# Side-chain substitutions in a minibinder for a YfbM family protein

The starting design was an 88-residue helical minibinder, modelled with its first two helices lying against a YfbM family protein from Yinghuangia. The target sequence may represent one domain of that protein.

Target: MSVRYYWQRVPGDWLGSKSPRQLWDVLMGRVTDDAVPRAISVQSSCSLMHYLLATAAPDDPAAELPLFGGGLLREGAEHPEYGFVGVELFALTPDDVRSAADFLERAPLEQWVAEHDPLLRERARELGFSGAFNQDWADYLVENLLAVSSYFREAAKAGHAVVSWQNA

Starting design: MTKEEIKLLLLVHFQKLNKEMDEMAKNLSPKLLKKVDKYQEELFDFLQSLYSSEELNFTEEEIKELFEEFREKMIKKIEKLQEEEKNQ

Co-folded model of the target and the binder:
């Protein structure tokens, strides 16, 4: 399933001082005058990115941090017609962010994508992508992983936490 | 509706439309999918403009109409990309 995944860096003390809904508002209201840098996002590739990292580094717990990692923050209510209505965020502490940033920096991402091409092709098929996993898809996957790596490095340098949200 | 109820309903309609756009685009090549990224950024910007409004004075019917109008534009754009993919 192809969905957009977001990361928003925030000062680390905001994990304790803001509610999940307030943190989601920061992600959504990034056009404010606050000095919080803009969120980044990727489309259509978060499941493959997660699969690659877990497959290439199965014994490194930091591999689980960039996507779907950290604590779950949830705030909302059950609606009779729409089911759960609210926000669900993944929260990485500043320590988690540093670990994720270091992992992504040392990861030979282009090499990993090339080495795991048959597995990525099969996983893409299972996820409902067409049988079109090709060099364009491999390049797109690398491009997205490098953008996330750069974002995490800047967050780590600032001592920031990162909240992430999958629009699912 | 309270302002919180309005914000939650906006999120519901955003999620429905974004899921529909994702499903329509899932088989597109990365080149065409990057074009869809632009359209989905427009949807996100649309939601942000409504969500950040200080007045937040929408009825449920107005919310549905706003999203349906926006949906029709987005679906047509993605349909053109689907046709472009078939012709490659």
């Amino acid at each position: 399933m192809s969905v957009r995944y977001y990361w928003q860096r925030v000062p680390g003390d905001w994990l304790g001082s803001k509610s999940p809904r307030q943190l989601w508002d920061v992600l959504m209201g990034r056009v404010t005058d606050d000095a919080v840098p803009r969120a980044i996002s990727v489309q259509s590739s978060c499941s493959l990115m997660h699969y690659l990292l877990a497959t290439a580094a199965p014994d490194d717990p930091a591999a689980e941090l960039p996507l779907f990692g950290g604590g779950l923050l949830r705030e909302g209510a059950e609606h009779p017609e729409y089911g759960f209505v609210g926000v669900e965020l993944f929260a990485l502490t500043p320590d988690d962010v540093r670990s994720a940033a270091d992992f992504l920096e040392r990861a030979p991402l282009e090499q990993w994508v090339a080495e795991h091409d048959p597995l990525l092709r099969e996983r893409a098929r299972e996820l409902g992508f067409s049988g079109a996993f090709n060099q364009d898809w491999a390049d797109y996957l690398v491009e997205n992983l490098l953008a996330v790596s750069s974002y995490f490095r800047e967050a780590a340098k600032a001592g920031h936490a990162v909240v992430s949200w999958q629009n699912a | 509706m309270t302002k919180e109820e309005i914000k939650l309903l906006l999120l519901v309609h955003f999620q429905k439309l974004n899921k529909e756009m994702d499903e329509m685009a899932k088989n597109l090549s990365p080149k065409l999918l990057k074009k869809v990224d632009k359209y989905q950024e427009e949807l996100f910007d649309f939601l942000q403009s409504l969500y950040s409004s200080e007045e937040l004075n929408f009825t449920e019917e107005e919310i549905k109409e706003l999203f349906e109008e926006f949906r029709e534009k987005m679906i047509k754009k993605i349909e053109k990309l689907q046709e472009e993919e078939k012709n490659q």

Helix 1 of the binder laid leucine, valine and phenylalanine side chains against the target's Trp24, Tyr82, Val85 and Trp165. A short loop passed the target's Ser130. Helix 2 ran from the target's Trp137 and Tyr140, across Arg4, to Met28 and Asp25.

All structures and changes in binding described here came from computation, not experiment. Each mutant was made from, and compared with, the best design up to that point, called the parent.

## The connecting loop and the start of helix 2

The first substitution, L28R, had a strongly negative predicted effect. The binder's Leu28 sat in the loop and only grazed the target's Trp137. With arginine there, the complex could not be modelled reliably, so contacts offered no explanation. The leucine may have mattered more to the shape of the loop than to the interface itself.

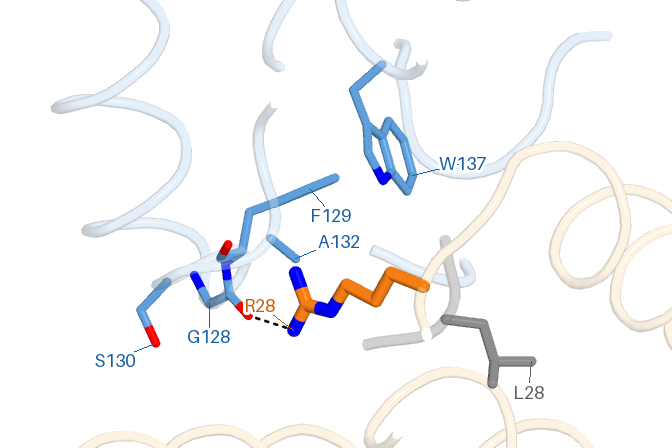
L28R beside the target's Phe129, Ser130 and Trp137, with the old side chain in gray, the new one in orange and target residues in blue. Throughout, dashed lines are the polar contacts of just the one model drawn; only those that persist from model to model count as bonds in the text.

D37F, in helix 2, underperformed in silico. The binder's Asp37 had formed a salt bridge with the target's Arg4. Phenylalanine packed against the target's Gln43, Ser44, Trp137 and Tyr140, but kept only a backbone hydrogen bond to Arg4. The added packing apparently could not replace the charge pair.

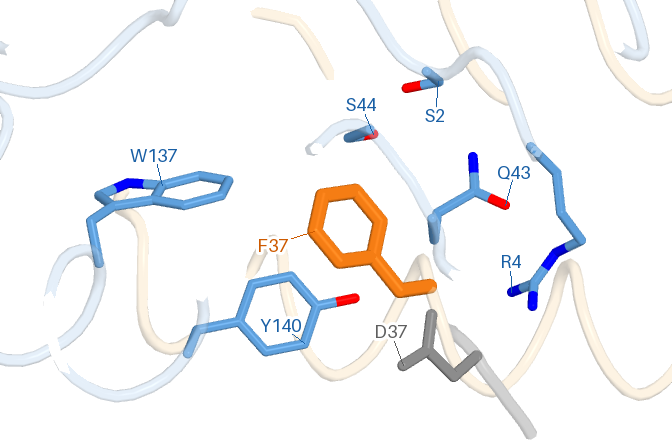
D37F among the target's Arg4, Gln43, Ser44, Trp137 and Tyr140.

For the triple mutant P30Y, D37H and L47W, the predicted effect was negative. The binder's Pro30 had rested on the target's Asp136, Trp137 and Tyr140, and its Leu47 on the target's Met28. Both became bulky aromatics, while histidine removed the acid facing the target's Arg4. No dependable binding arrangement emerged, and the three substitutions could not be judged separately.

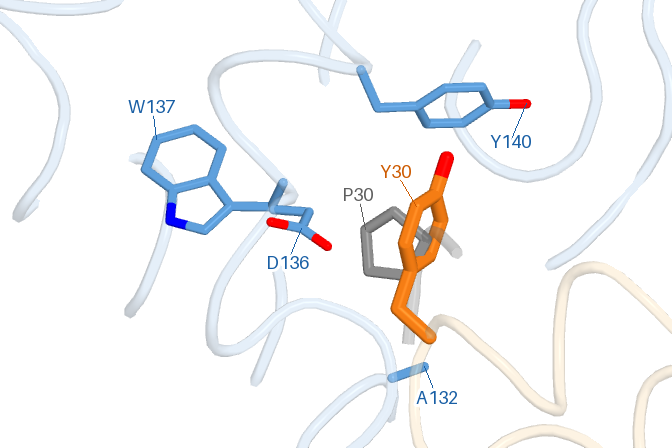
P30Y near the target's Asp136, Trp137 and Tyr140.

N27T was essentially neutral in silico, and the parent was kept. The binder's Asn27 had packed on the target's Ser130 and hydrogen-bonded to its backbone. Threonine lost the packing but still made a backbone hydrogen bond with Ser130, suggesting that either small polar residue could serve here.

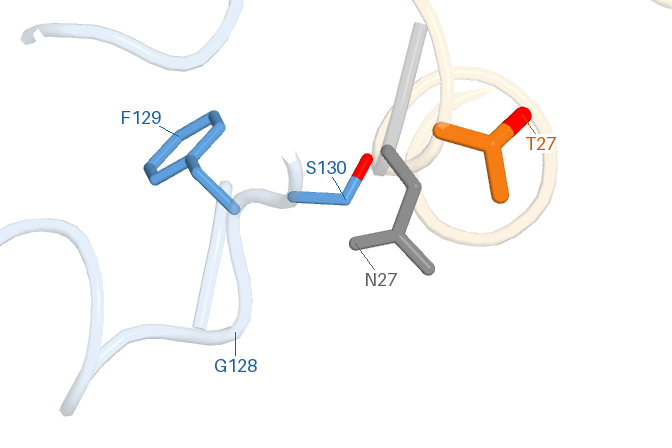
N27T next to the target's Gly128, Phe129 and Ser130.

A mutant combining L28F, L33N and E60R underperformed the parent in silico. Binder positions 28 and 60 stayed at the fringes of the target's Trp137 and Tyr82, respectively. The clearest local change was at position 33, where leucine had packed on Trp137 and asparagine scarcely reached it. That loss was a plausible cause, although the combination could not establish it.

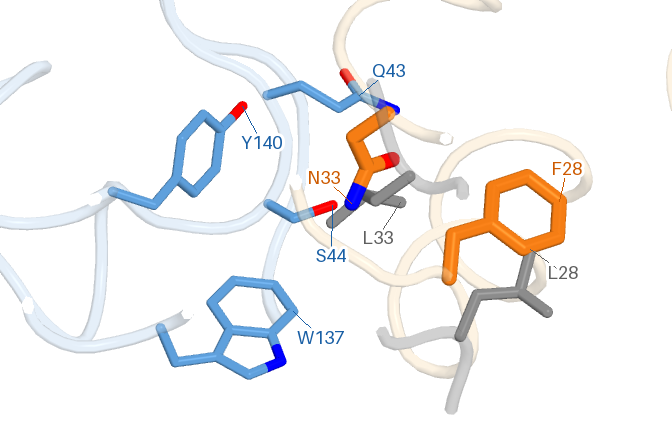
L33N and L28F, with the target's Gln43, Ser44, Trp137 and Tyr140.

The predicted effect of L33T alone was also negative. Threonine, shorter and more polar than leucine, made only glancing contact with the target's Trp137, and the binder's Asn18 lost its packing on the target's Asn167. Position 33 thus seemed to need a nonpolar side chain long enough to reach the indole ring.

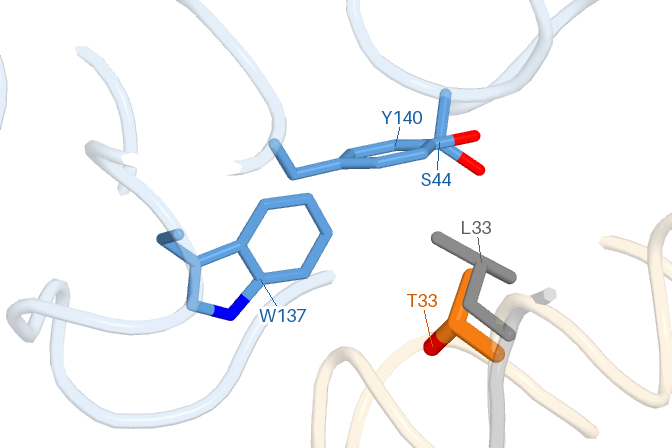
L33T facing the target's Ser44, Trp137 and Tyr140.

## Along helix 1

V12W left predicted binding about unchanged and was not retained. Tryptophan packed on the target's Tyr82 and Val85, just as valine had. Elsewhere, the binder's Glu60 gained a hydrogen bond to the target's His79, while its Tyr51 lost packing on the target's Trp24. The site appeared to accept extra bulk without rewarding it.

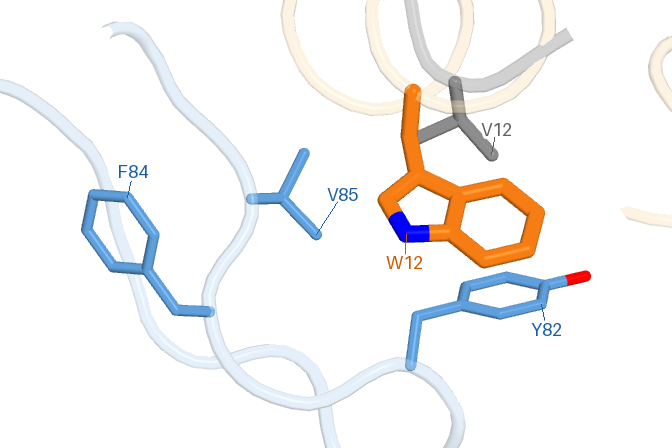
V12W against the target's Tyr82, Phe84 and Val85.

K26E, at the end of helix 1, outperformed the starting design in silico and became the parent. Lysine had only brushed the target's Ser2, Gly128 and Phe129, whereas glutamate packed on Met1 and Ser2. The binder's Asp22 also gained a salt bridge with the target's Arg4, and its Phe44 reached the target's Trp165. Reversing the charge may have helped this end of the helix settle near Arg4.

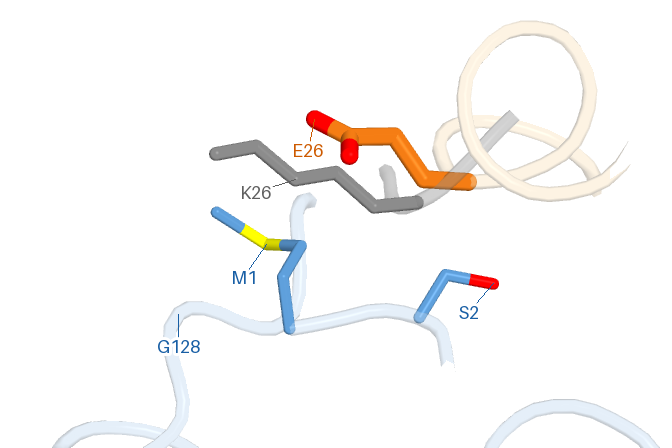
K26E beside the target's Met1, Ser2 and Gly128.

With F14W, the predicted effect was strongly negative. The binder's Phe14 had only light contact with the target's Tyr6, while tryptophan packed on Tyr6, Met28 and Trp165. However, the binder's Asp22 lost its bridge to the target's Arg4, and its Asn18 and Leu33 lost packing on the target's Asn167 and Tyr140. The larger ring may have gained its contacts by displacing the rest of the binder.

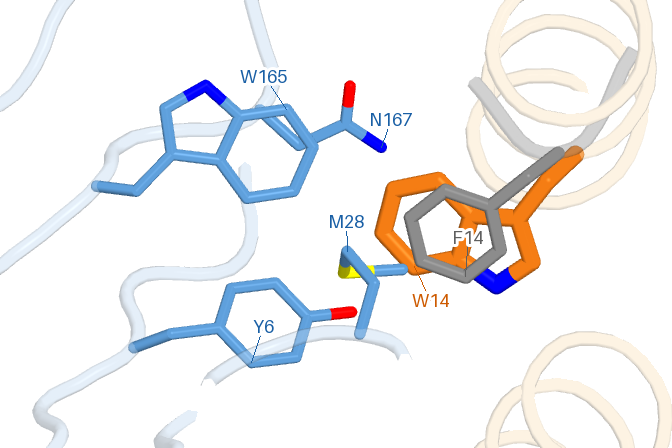
F14W among the target's Tyr6, Met28, Trp165 and Asn167.

Together, F14Y, E26K and Q48N underperformed in silico. The binder's new Tyr14 hydrogen-bonded to the target's Tyr6, but its Asn18 lost a bond to that same residue. Asn48 bonded to the backbone of the target's Met28, where glutamine had bonded to Leu27. The restored Lys26 gave up packing on the target's Met1 and Ser2, and the bridge from the binder's Asp22 to the target's Arg4 disappeared. Undoing K26E could account for the result, though the other substitutions may have contributed.

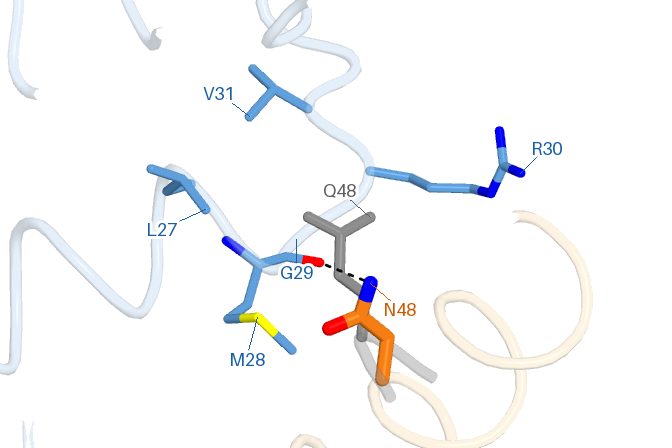
Q48N beside the target's Leu27, Met28, Gly29 and Arg30.

## The binding face of helix 2

D37L underperformed in silico by a wide margin. In this parent, the binder's Asp37 both paired with the target's Arg4 and hydrogen-bonded to Tyr140. Leucine, similar in shape but nonpolar, could only pack on Arg4 and Gln43, and the binder's Asp22 lost its salt bridge too. As with phenylalanine, the likely cost was leaving the arginine without its acidic partner.

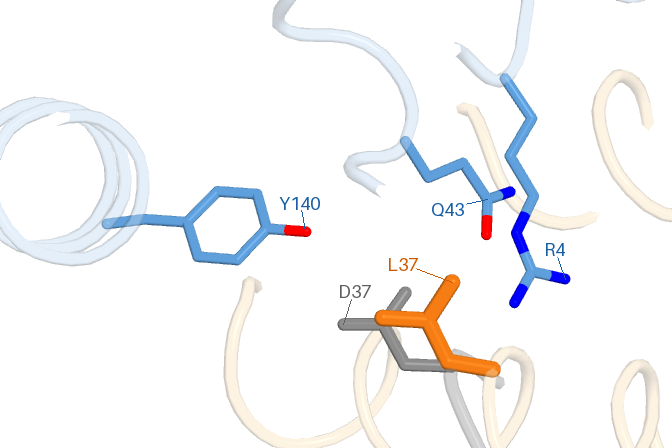
D37L with the target's Arg4, Gln43 and Tyr140.

K34F produced a large negative predicted effect. The binder's Lys34 had packed on the target's Tyr140 and formed a salt bridge with Glu143. Lysine suits such a site because it carries a charge at the end of a hydrocarbon chain. Phenylalanine could not supply that charge, but the mutant's placement was too uncertain to confirm this explanation.

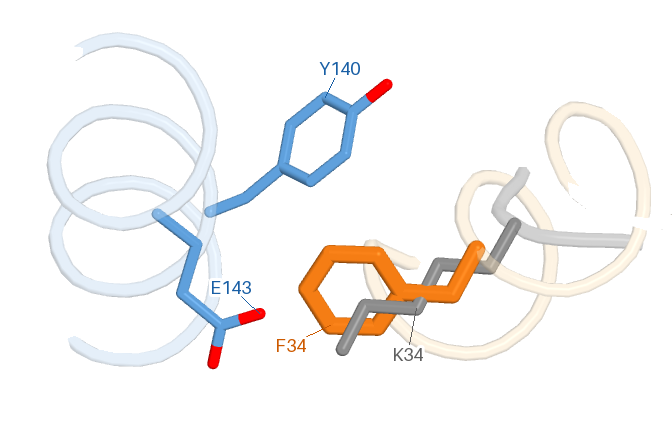
K34F near the target's Tyr140 and Glu143.

For L47A, the predicted effect was positive, and the mutant became the parent. Leucine had packed on the target's Met28, which alanine hardly reached. The binder's Glu26 also lost contact with the target's Met1, but its Gln15 gained packing and a backbone hydrogen bond with the target's Asn167. The smaller side chain may have let the helices seat differently; the local contacts alone did not explain the gain.

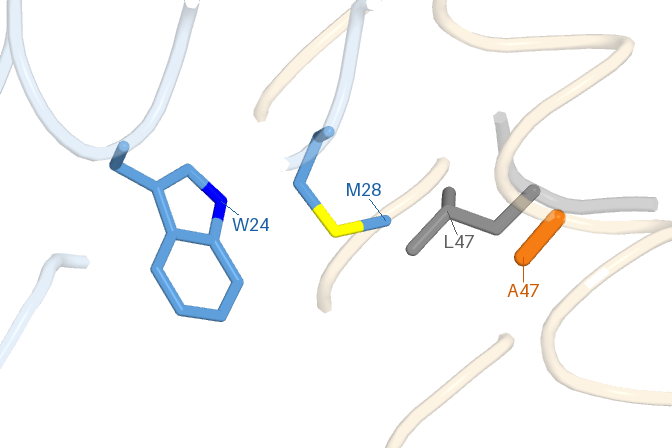
L47A opposite the target's Trp24 and Met28.

## Edges and centre of the two-helix surface

The combination of E5Q, L8A and N27G underperformed in silico. Binder position 5 had no stable target contact with either residue, and Gly27 kept a hydrogen bond to the target's Ser130 through backbone. Ala8 gave up most of leucine's packing on the target's Arg21 and Val85. The binder's Glu4 and Lys7 also lost salt bridges to the target's Arg21 and Asp25. A loosened start of helix 1 was a plausible cause, though L8A was not tested alone.

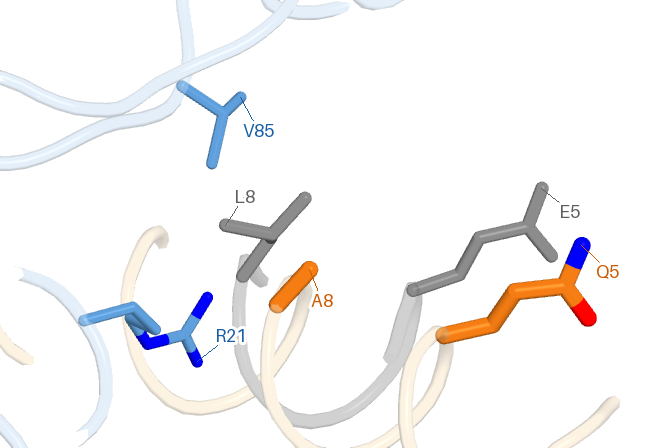
L8A and E5Q, with the target's Arg21 and Val85.

A mutant carrying Q40V, S52G and E65Q outperformed the parent in silico and replaced it. The binder's Val40 kept packing on the target's Arg4 without glutamine's hydrogen bond, Gly52 largely withdrew from the target's Gly29, and position 65 remained off the interface. Meanwhile, the binder's Leu11 and Asp22 gained packing on the target's Gly86 and Arg4, and its Tyr51 hydrogen-bonded to the target's Arg21. These shifts suggested a better overall fit, but no single substitution could be credited.

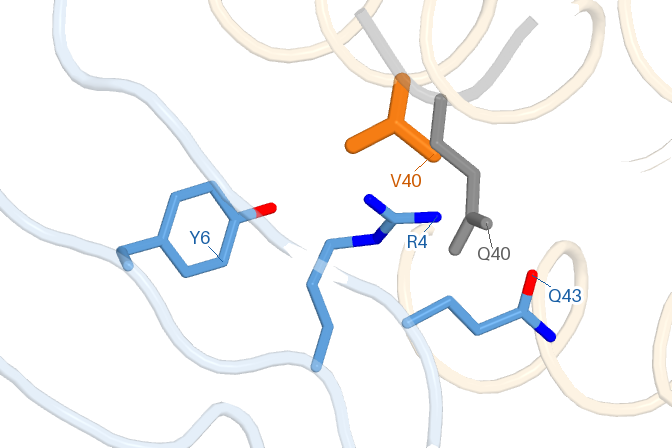
Q40V near the target's Arg4, Tyr6 and Gln43.

When D22V, L33Q and F44M were introduced together, the predicted effect was strongly negative. The binder's Val22 still packed near the target's amino terminus but could not form aspartate's salt bridge with Arg4. Gln33 lost leucine's packing on the target's Trp137 and Tyr140. Met44 kept contact with the target's Met28 but lost phenylalanine's aromatic partners, Tyr6 and Trp165. Any of these losses could have contributed.

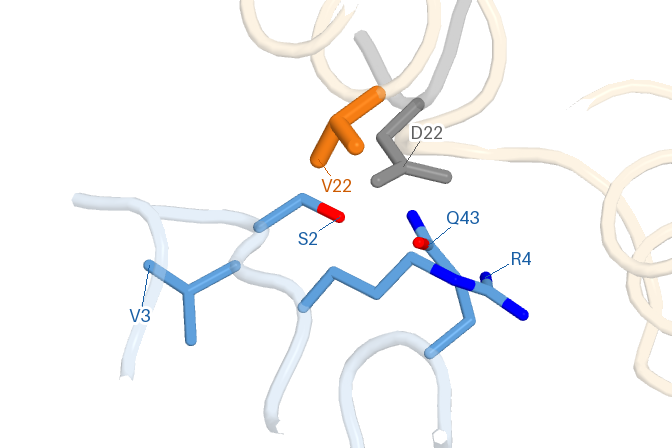
D22V against the target's Ser2, Val3, Arg4 and Gln43.

F14W, introduced into the current parent, again underperformed in silico, though less severely. Where phenylalanine had skimmed the target's Tyr6 and Asn167, tryptophan packed on Tyr6, Trp24 and Trp165. The binder's Leu8 and Tyr51 both lost contacts with the target's Arg21. In both backgrounds, then, better local packing seemed to come at the expense of the fit elsewhere.

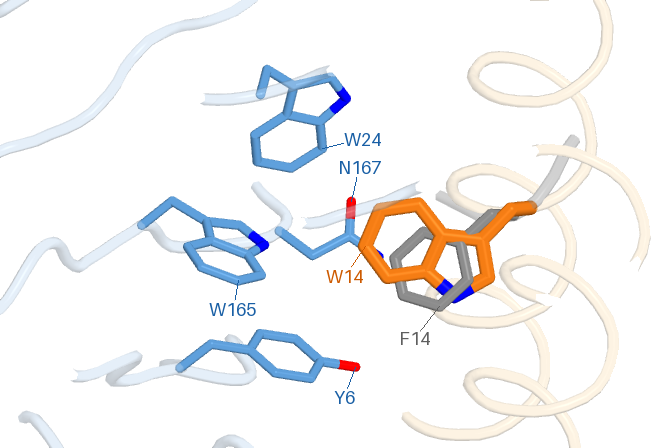
F14W among the target's Tyr6, Trp24, Trp165 and Asn167.

## What the target favors in a binder

The best design carried K26E, Q40V, L47A, S52G and E65Q. It far outperformed the starting design in silico, and its interface was modelled with confidence.

Final design: MTKEEIKLLLLVHFQKLNKEMDEMAENLSPKLLKKVDKYVEELFDFAQSLYGSEELNFTEEEIKQLFEEFREKMIKKIEKLQEEEKNQ

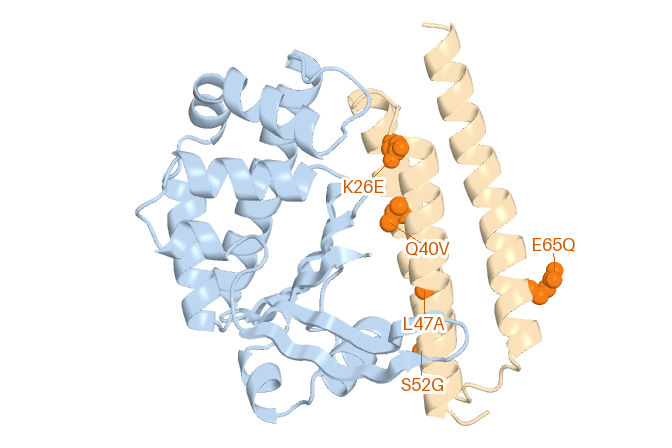
The final complex, with the target in pale blue, the binder in pale orange and the side chains that differ from the start as orange spheres.

The predictions favored acidic binder residues around the target's Arg4. Asp37 had the most direct support, Asp22 supplied another salt bridge, and glutamate was preferred to lysine at position 26. Against the target helix bearing Trp137, Tyr140 and Glu143, they favored leucine at binder position 33 and lysine at 34, with Pro30 packing alongside.

The rest of the modelled interface rested on nonpolar binder residues at positions 8, 9, 11 and 12, covering the target's Trp24, Tyr82 and Val85, and on the binder's Phe44 among the target's Tyr6, Met28 and Trp165. The binder's Lys7, Asp45, Gln48 and Tyr51 added polar contacts with the target's Arg21, Asp25 and Arg30, although none was tested alone.

The predictions disfavored nonpolar replacements for the binder's Asp37 and Lys34, polar residues at position 33, arginine at 28 and rings larger than phenylalanine at 14. Added bulk brought no predicted gain at position 12, and alanine was preferred to leucine at 47. Overall, they favored side chains that preserved the charge pairs and the seating of both helices over those that simply touched more of the target.